# Redesigning a minibinder against an Aureimonas head-tail adaptor protein

Target, a head-tail adaptor protein from an unclassified Aureimonas (possibly a single domain of it): MSLIASKLVHRITIERANQTADRYGAMIETWAPLASVRAEIVEERHQRENEDEREIDASNIVLRARRLPGLSLSDRVTLAGQTFAIVSFAPTEDRRGVEITCEVRA

Starting design, an 86-residue minibinder: SIEDEILDILFEFTEENREKMEENGNPEIQLAFATLAEDFLEELDTEKFEKKFEELVNKKIKDPKAREEIIRKFKEKMREIKKILQ

Folding the sequences together gives this model.
């Protein structure tokens, strides 16, 4: 799997959480953008997790982007207004990029 | 490709300076650099890229000596990139 620049047509944002105190001393979590880059959507899946009449809709996507040194599993990805948790990431075969496996819960 | 050559040079720069950037500044600087590099590859405007990088370094790296060295090394790599773009 190699990185193809012409397929990098989606803009994504990498975000990282910070812990801050509000004016009353309670700790709150805030998310700040760290990077904004182009990516390819390599794969999208809707998974139905059970076979009874109740459905749990979970979406997995695989993104491919240029190298992102300093990416953490605790970071999140925003794409087209949708926020995804990072499940894993690994270098592409040519090592010029990264594949990021993400999931969202509906 | 020319884009691959440029990316190799920028990657070399980040690896050569990773520890200094992390020790003297915000470890998130490499992710911020990815945004600047992405914008540069789209626009190929070396002056804008250099200006944005200097702004990033001045904002994120506290030690003036570290700032100066990192900017100097970045400009050395930009001279290589400018030759490729000629």
């Amino acid at each position: 799997m190699s990185l193809i620049a012409s397929k990098l047509v989606h803009r994504i944002t990498i975000e990282r959480a910070n812990q801050t105190a509000d004016r009353y001393g309670a700790m709150i979590e805030t998310w700040a953008p760290l990077a904004s880059v182009r990516a390819e959507i390599v794969e999208e899946r809707h998974q139905r997790e059970n076979e009874d009449e109740r459905e749990i809709d979970a979406s997995n996507i695989v993104l491919r982007a240029r190298r992102l040194p300093g990416l953490s599993l605790s970071d999140r990805v925003t794409l087209a207004g949708q926020t995804f948790a990072i499940v894993s990431f690994a270098p592409t075969e040519d090592r010029r990029g990264v594949e990021i496996t993400c999931e969202v819960r509906a | 490709s020319i884009e691959d050559e440029i990316l190799d040079i920028l990657f070399e720069f980040t690896e050569e300076n990773r520890e200094k950037m992390e020790e003297n500044g915000n470890p998130e600087i490499q992710l911020a650099f990815a945004t600047l590099a992405e914008d540069f590859l789209e626009e190929l405007d070396t002056e804008k890229f250099e200006k944005k990088f200097e702004e990033l370094v001045n904002k994120k790296i506290k030690d003036p000596k570290a700032r100066e060295e990192i900017i100097r090394k970045f400009k050395e790599k930009m001279r290589e990139i400018k030759k490729i773009l000629q």

The site lay across strands and loops of the target. Its arginines R11, R38, R66, R67 and R96 made it strongly basic, while L34, A35, L68, P69 and G70 formed a nonpolar patch. The binder's first helix ran past target R66, R67 and R96. Its second helix covered the patch and followed the strand through target S36, V37 and R38.

All structures and outcomes here came from a prediction model, not from measurement, and may not reflect real binding.

## 1. T35N+E38L

Incorporating T35N+E38L was predicted to reduce affinity sharply relative to the starting design. Binder T35 had hydrogen bonded to the backbone of target S36, and E38 had lain against target V37 while forming salt bridges with R38 and R66. The variant could not be placed reliably on the target. Leucine cannot pair with arginine's charge, and asparagine holds its polar group differently from threonine, so either could have been responsible.

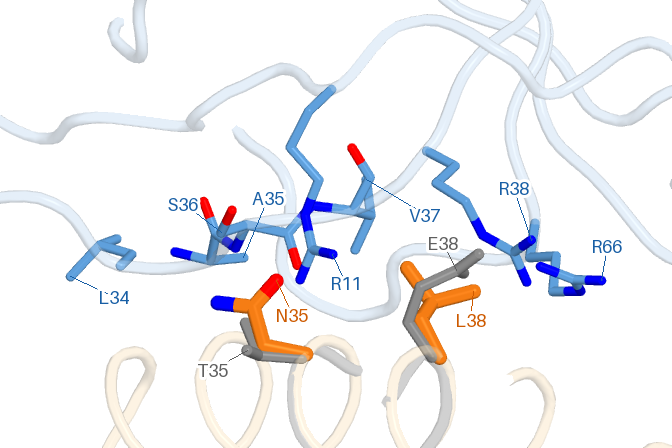
T35N+E38L laid onto the earlier design's pose near target S36, R38 and R66, with old side chains in gray, new ones in orange and target residues in blue. Each close-up shows one of several predicted models, with close polar atoms joined by dashes; the description keeps to bonds found in a majority of the models.

## 2. T35Q+E38I

Compared with the starting design, T35Q+E38I was computed to bind far worse. Again the model found no trustworthy binding arrangement. Glutamine may have been too long to reproduce threonine's hydrogen bond to the target backbone, and isoleucine removed the acid between target R38 and R66. The two effects could not be separated.

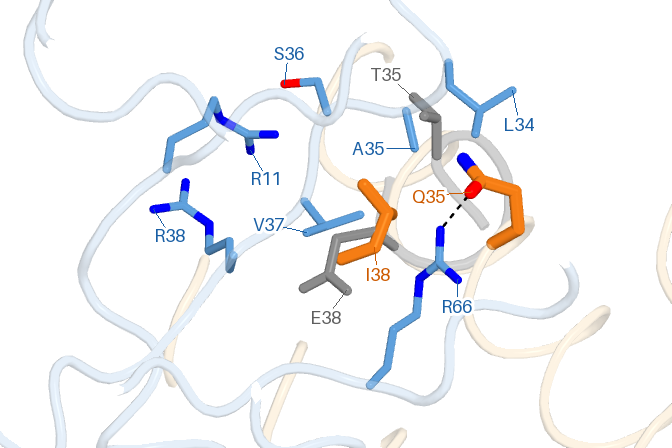
T35Q+E38I near target S36, V37, R38 and R66.

## 3. L7E+E42W

For L7E+E42W, predicted binding moved neither clearly up nor down. Binder L7 had rested against target R66, whereas E7 formed a salt bridge with R67. W42 leaned on target I4 and R38, where E42 had only grazed R11 and R38.

Binder D8 also gained a salt bridge to target R67, and F11 reached P69. However, binder E38 lost its bridge to target R38, and Q30 and L31 slipped off P69 and L68, respectively. Gains and losses apparently cancelled, and the starting design was kept.

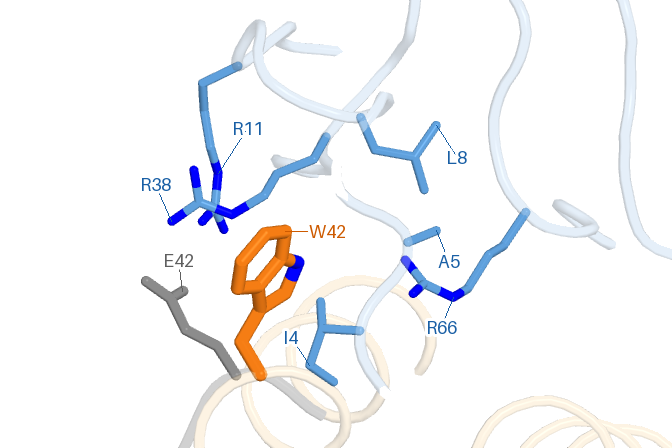
E42W with target I4, R11 and R38.

## 4. A34F

Incorporating A34F was expected to weaken binding severely. Binder A34 had sat just at the edge of contact with target V37, R67 and L68, and with phenylalanine there the complex was no longer convincingly modelled. The likeliest explanation was that the gap was too small for a ring, which would hold the second helix away from the target.

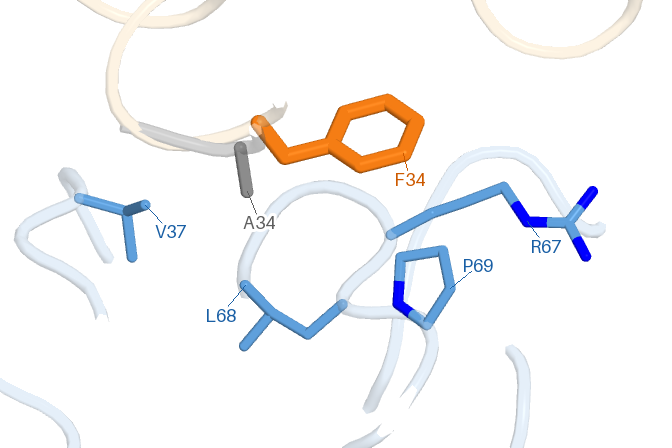
A34F laid onto the earlier design's pose beside target V37, R67 and L68.

## 5. E15D+Q30L

Against the starting design, E15D+Q30L came out better in predicted binding. Binder E15 had made no consistent target contact, but the shorter D15 formed a salt bridge with target R67. L30 lay against target P69, as glutamine had, now offering the proline ring a wholly nonpolar partner. Binder F11 gained contact with target R96, while D39 lost its bridge to R11.

Both substitutions made chemical sense, and both were carried forward in what became the best design so far.

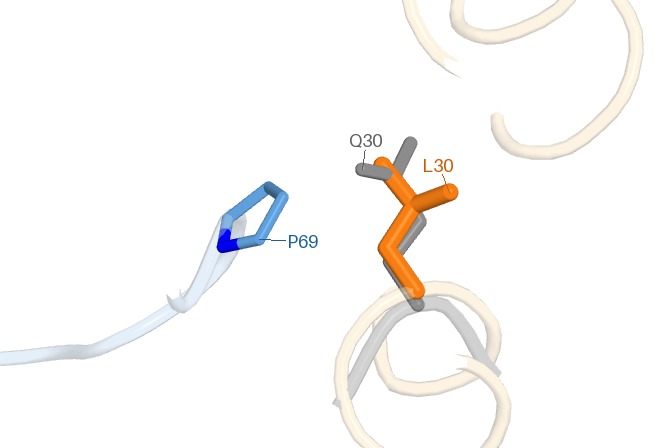
Q30L beside target P69.

## 6. D4M

With D4M, the direction of predicted affinity was upward. In the best design so far, binder D4 had both touched target R96 and formed a salt bridge with it. Methionine kept the contact without the charge pairing, and binder E28 lost a contact with target R16.

The contacts did not readily explain the gain. Possibly a flexible, nonpolar side chain suited the aliphatic stem of the target arginine, which already had an acidic partner in binder D8. D4M was retained.

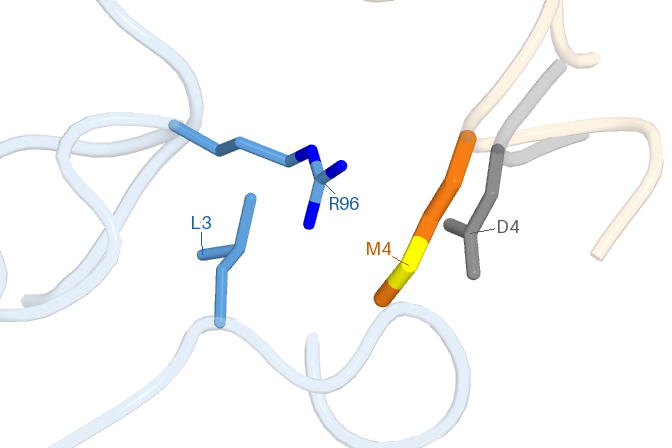
D4M with target L3 and R96.

## 7. E3A

Incorporating E3A was predicted to lower affinity relative to the best design so far. Binder E3 had formed a salt bridge with target R66, and alanine made no lasting contact in its place. Since nothing else was mutated, this was good evidence that the glutamate contributed, probably through its charge and reach. E3 stayed.

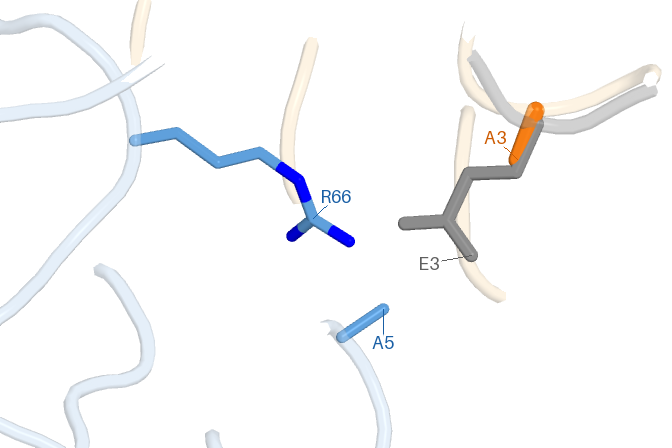
E3A near target A5 and R66.

## 8. E38R+D39N

Set against the best design so far, E38R+D39N was far worse in modelled binding. Binder E38 had bridged target R38 and R66 and hydrogen bonded to the R38 backbone, while D39 was again paired with target R11. The variant had no dependable docked position.

Together the mutations removed two negative charges and added a positive one opposite a cluster of arginines. Repulsion was a plausible cause, though neither mutation was tested alone.

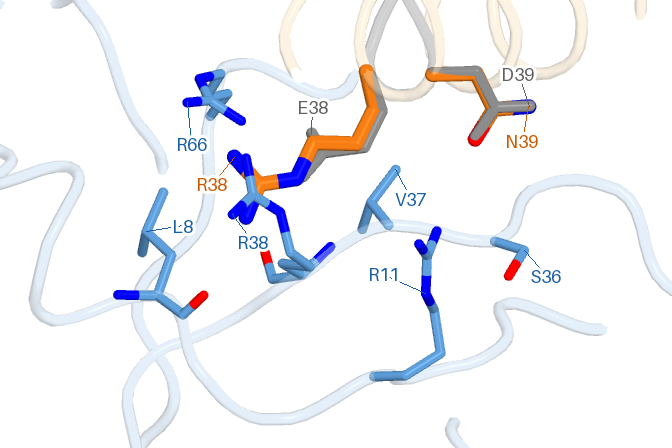
E38R+D39N laid onto the earlier design's pose near target R11, R38 and R66.

## 9. L30A

For L30A, predicted binding to the target stayed about level. Alanine still touched target P69, so the rest of the leucine side chain seemed to add little. This hinted that D15 had mattered more in design 5, without proving it, since glutamine was never restored at position 30. The binder kept L30.

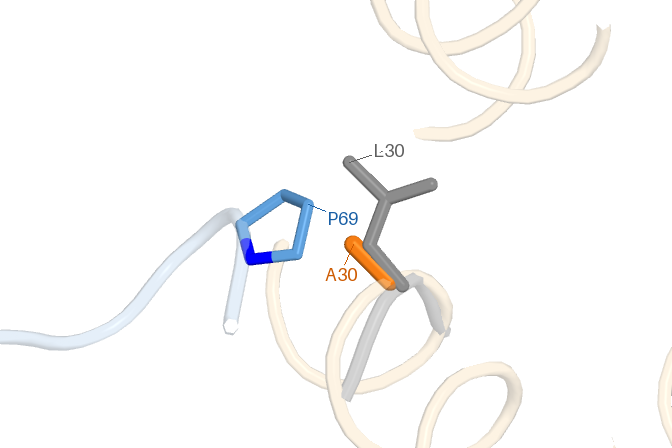
L30A beside target P69.

## 10. F11D+E28N

Incorporating F11D+E28N was expected to boost affinity. Binder F11 had lain against target R67 and R96; D11 stayed against R67 and formed salt bridges with both R66 and R67. In the binder's loop, N28 preserved the contact that E28 had made with target L34 and added a hydrogen bond to R16.

The surrounding contacts shifted too. Binder M4 now reached target L3 and A5, and E3 also touched A5. Meanwhile, binder E3 and E38 lost their bridges to target R66, and L41 no longer touched it, so D11 appeared to take over as that arginine's partner. The gain could not be assigned to either mutation, and the pair was carried into the new best design so far.

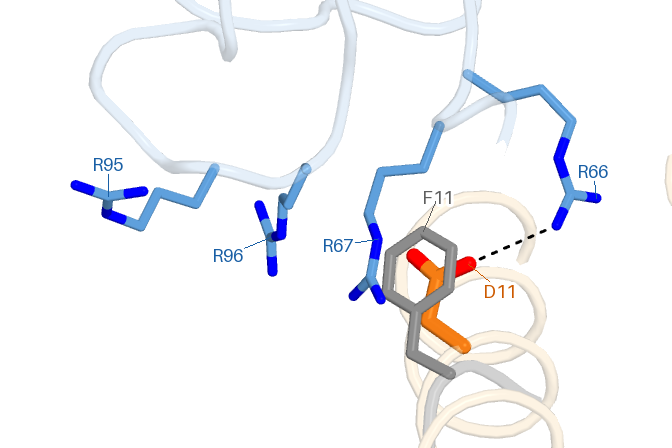
F11D with target R66, R67 and R96.

## 11. M4N+P27K

Relative to the best design so far, M4N+P27K was computed to bind worse. Binder M4 had spanned target L3, A5 and R96, but asparagine reached only R96. Neither proline nor lysine at binder position 27 engaged the target consistently.

Target R66 returned to binder E3, E38 and L41 and lost its bridge with D11. Binder E3 left target A5, and L31 left P69. Losing methionine's nonpolar contacts was the more visible explanation, although removing a proline could also have loosened the binder's loop.

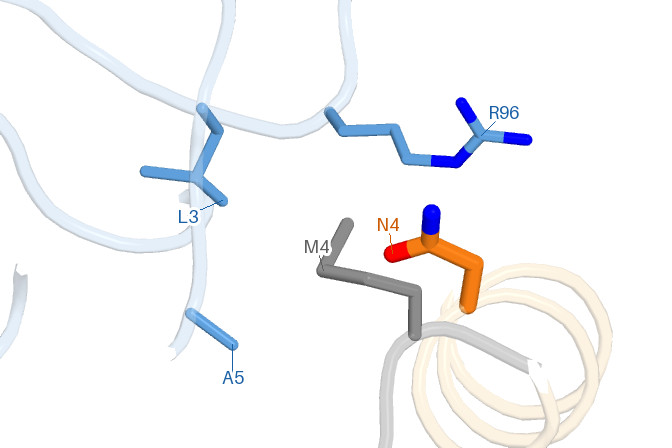
M4N with target L3, A5 and R96.

## 12. L31A

With L31A, predicted affinity went downward. Binder L31 had covered the nonpolar patch of target L34, A35, L68, P69 and G70, whereas alanine touched only L34. Unlike its neighbour at position 30, this leucine seemed to need its full side chain, presumably to bury that surface. L31 was kept.

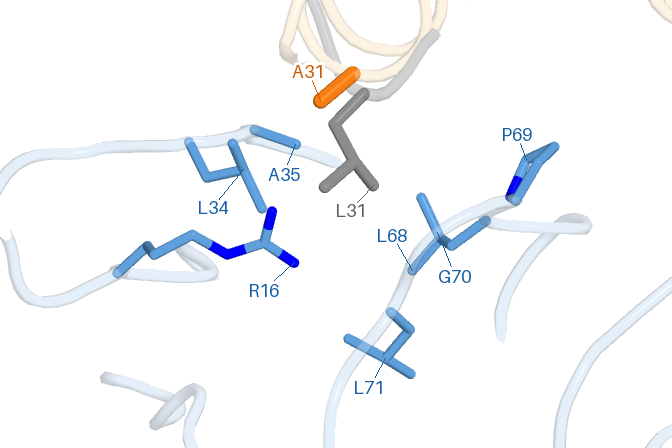
L31A over target L34, A35, L68, P69 and G70.

## 13. M4N+E42D

Incorporating M4N+E42D was predicted to reduce affinity. Binder N4 again kept target R96 but lost L3 and A5, with the same wider rearrangement as in design 11. Binder E42 had bridged to target R11 and rested against R38; the shorter D42 bridged to R38 instead.

Since both designs containing M4N fell back in the same way, suspicion rested on that mutation, though it was never tested by itself.

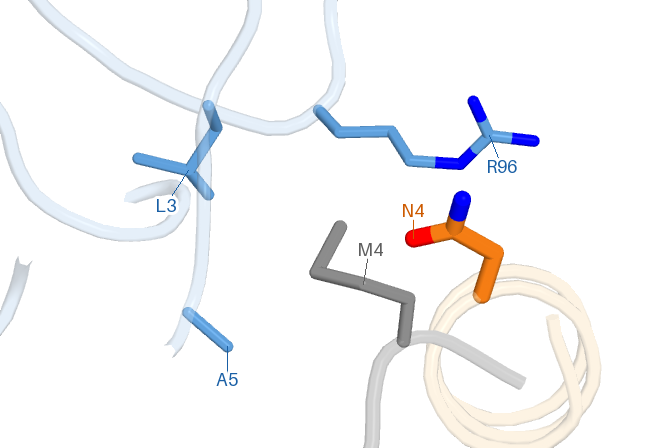
M4N near target L3, A5 and R96.

## 14. L31I+E38W

Compared with the best design so far, L31I+E38W was far worse in predicted binding. Binder I31 kept target L34 and L68 and picked up L71, but lost A35, P69 and G70. W38 lay against target L8, V37, R38 and R66, without glutamate's salt bridge and backbone hydrogen bond to R38. Binder L7 gained a backbone hydrogen bond to target R66, while E3 left A5 and A34 lost contact with R66.

Tryptophan's bulk probably could not replace those polar interactions, and isoleucine's earlier branching may have fitted the patch poorly. Either or both could have caused the drop.

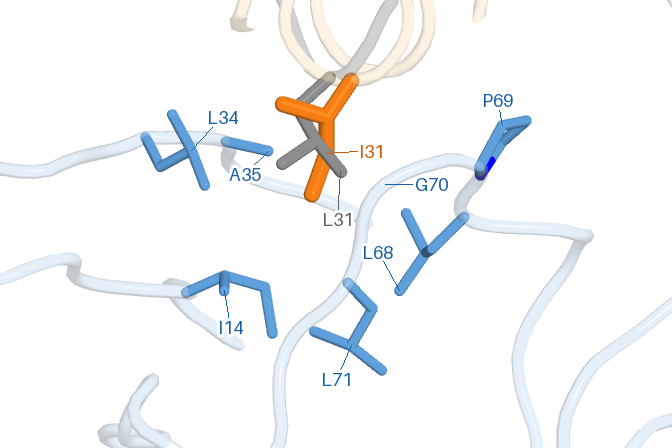
L31I with target L34, A35, L68, P69, G70 and L71.

## 15. D11Y+E42D

For D11Y+E42D, the modelled change in binding was negligible. Binder Y11 gave up aspartate's salt bridges to target R66 and R67, but lay against R67 and R96 and hydrogen bonded to their backbones. D42 again paired with target R38 instead of R11. Binder E3, E38 and L41 regained target R66, while E3 lost A5 and M4 lost both L3 and A5.

Tyrosine's interactions may have compensated, suggesting that position 11 did not strictly need a charge. The result also made E42D a less likely culprit in design 13. Neither mutation was adopted.

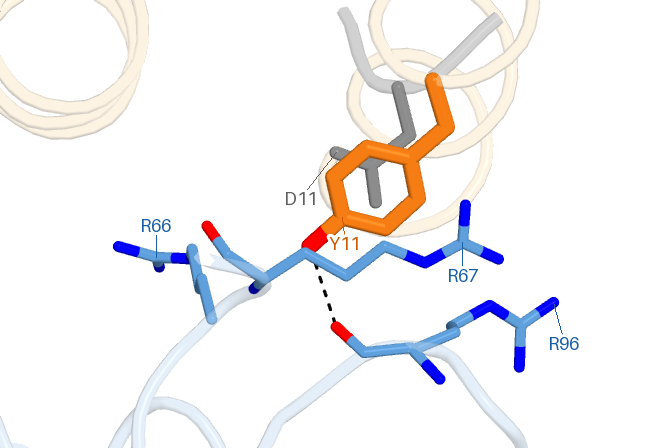
D11Y with target R66, R67 and R96.

## 16. M4W+D8Q

Incorporating M4W+D8Q was expected to cut affinity substantially. Binder W4 touched target L3 and R96 but missed A5, and Q8 made no stable contact where D8 had bridged to R96. Binder E38 and L41 re-engaged target R66 as D11 and A34 lost their interactions with it, and E38 lost its hydrogen bond to the target R38 backbone.

Target R96 was thus left without an acidic partner, beside a rigid ring that may have fitted less well than methionine. The blame could not be divided, and the pair was dropped.

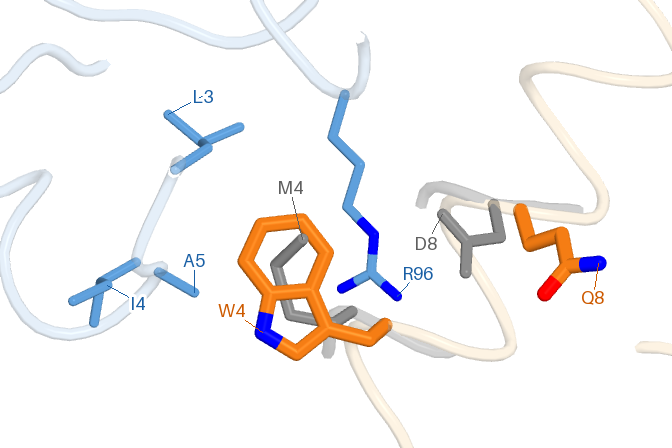
M4W+D8Q with target L3, A5 and R96.

## What this target wants from a binder

The best overall was design 10, carrying D4M+F11D+E15D+E28N+Q30L. It had a confidently modelled interface and was predicted to bind far better than the start.

Final sequence: SIEMEILDILDEFTDENREKMEENGNPNILLAFATLAEDFLEELDTEKFEKKFEELVNKKIKDPKAREEIIRKFKEKMREIKKILQ

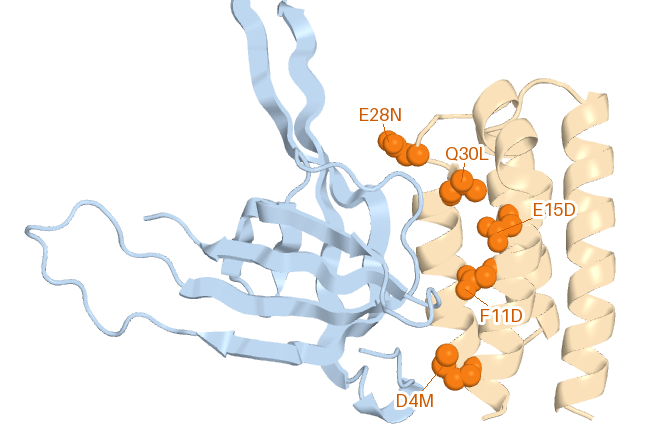
The final complex, with the target in pale blue, the binder in pale orange and side chains that differ from the start as orange spheres.

The predictions favored acidic side chains facing the target's arginines. In the final model, binder E3 and E38 paired with target R38, D8 with R96, D11 with R66 and R67, D15 with R67, and D39 and E42 with R11. Every design that replaced E38 was predicted to bind far worse, though each carried a second mutation. Binder T35 added a hydrogen bond to the target S36 backbone, and N28 one to R16.

The model also favored well-fitted nonpolar side chains: leucine at binder position 31 over the target's L34 and L68–G70 patch, methionine at 4 against L3, A5 and R96, and a small residue at 34. Position 30 tolerated alanine, and positions 7, 11 and 42 accepted alternatives in paired mutations.

The predictions argued against bulk at binder position 34 and against trimming E3 or L31 to alanine. With less certainty, because the mutations came in pairs, they also disfavored replacing M4, D8, T35, E38 or D39, or placing positive charge opposite the target's arginines.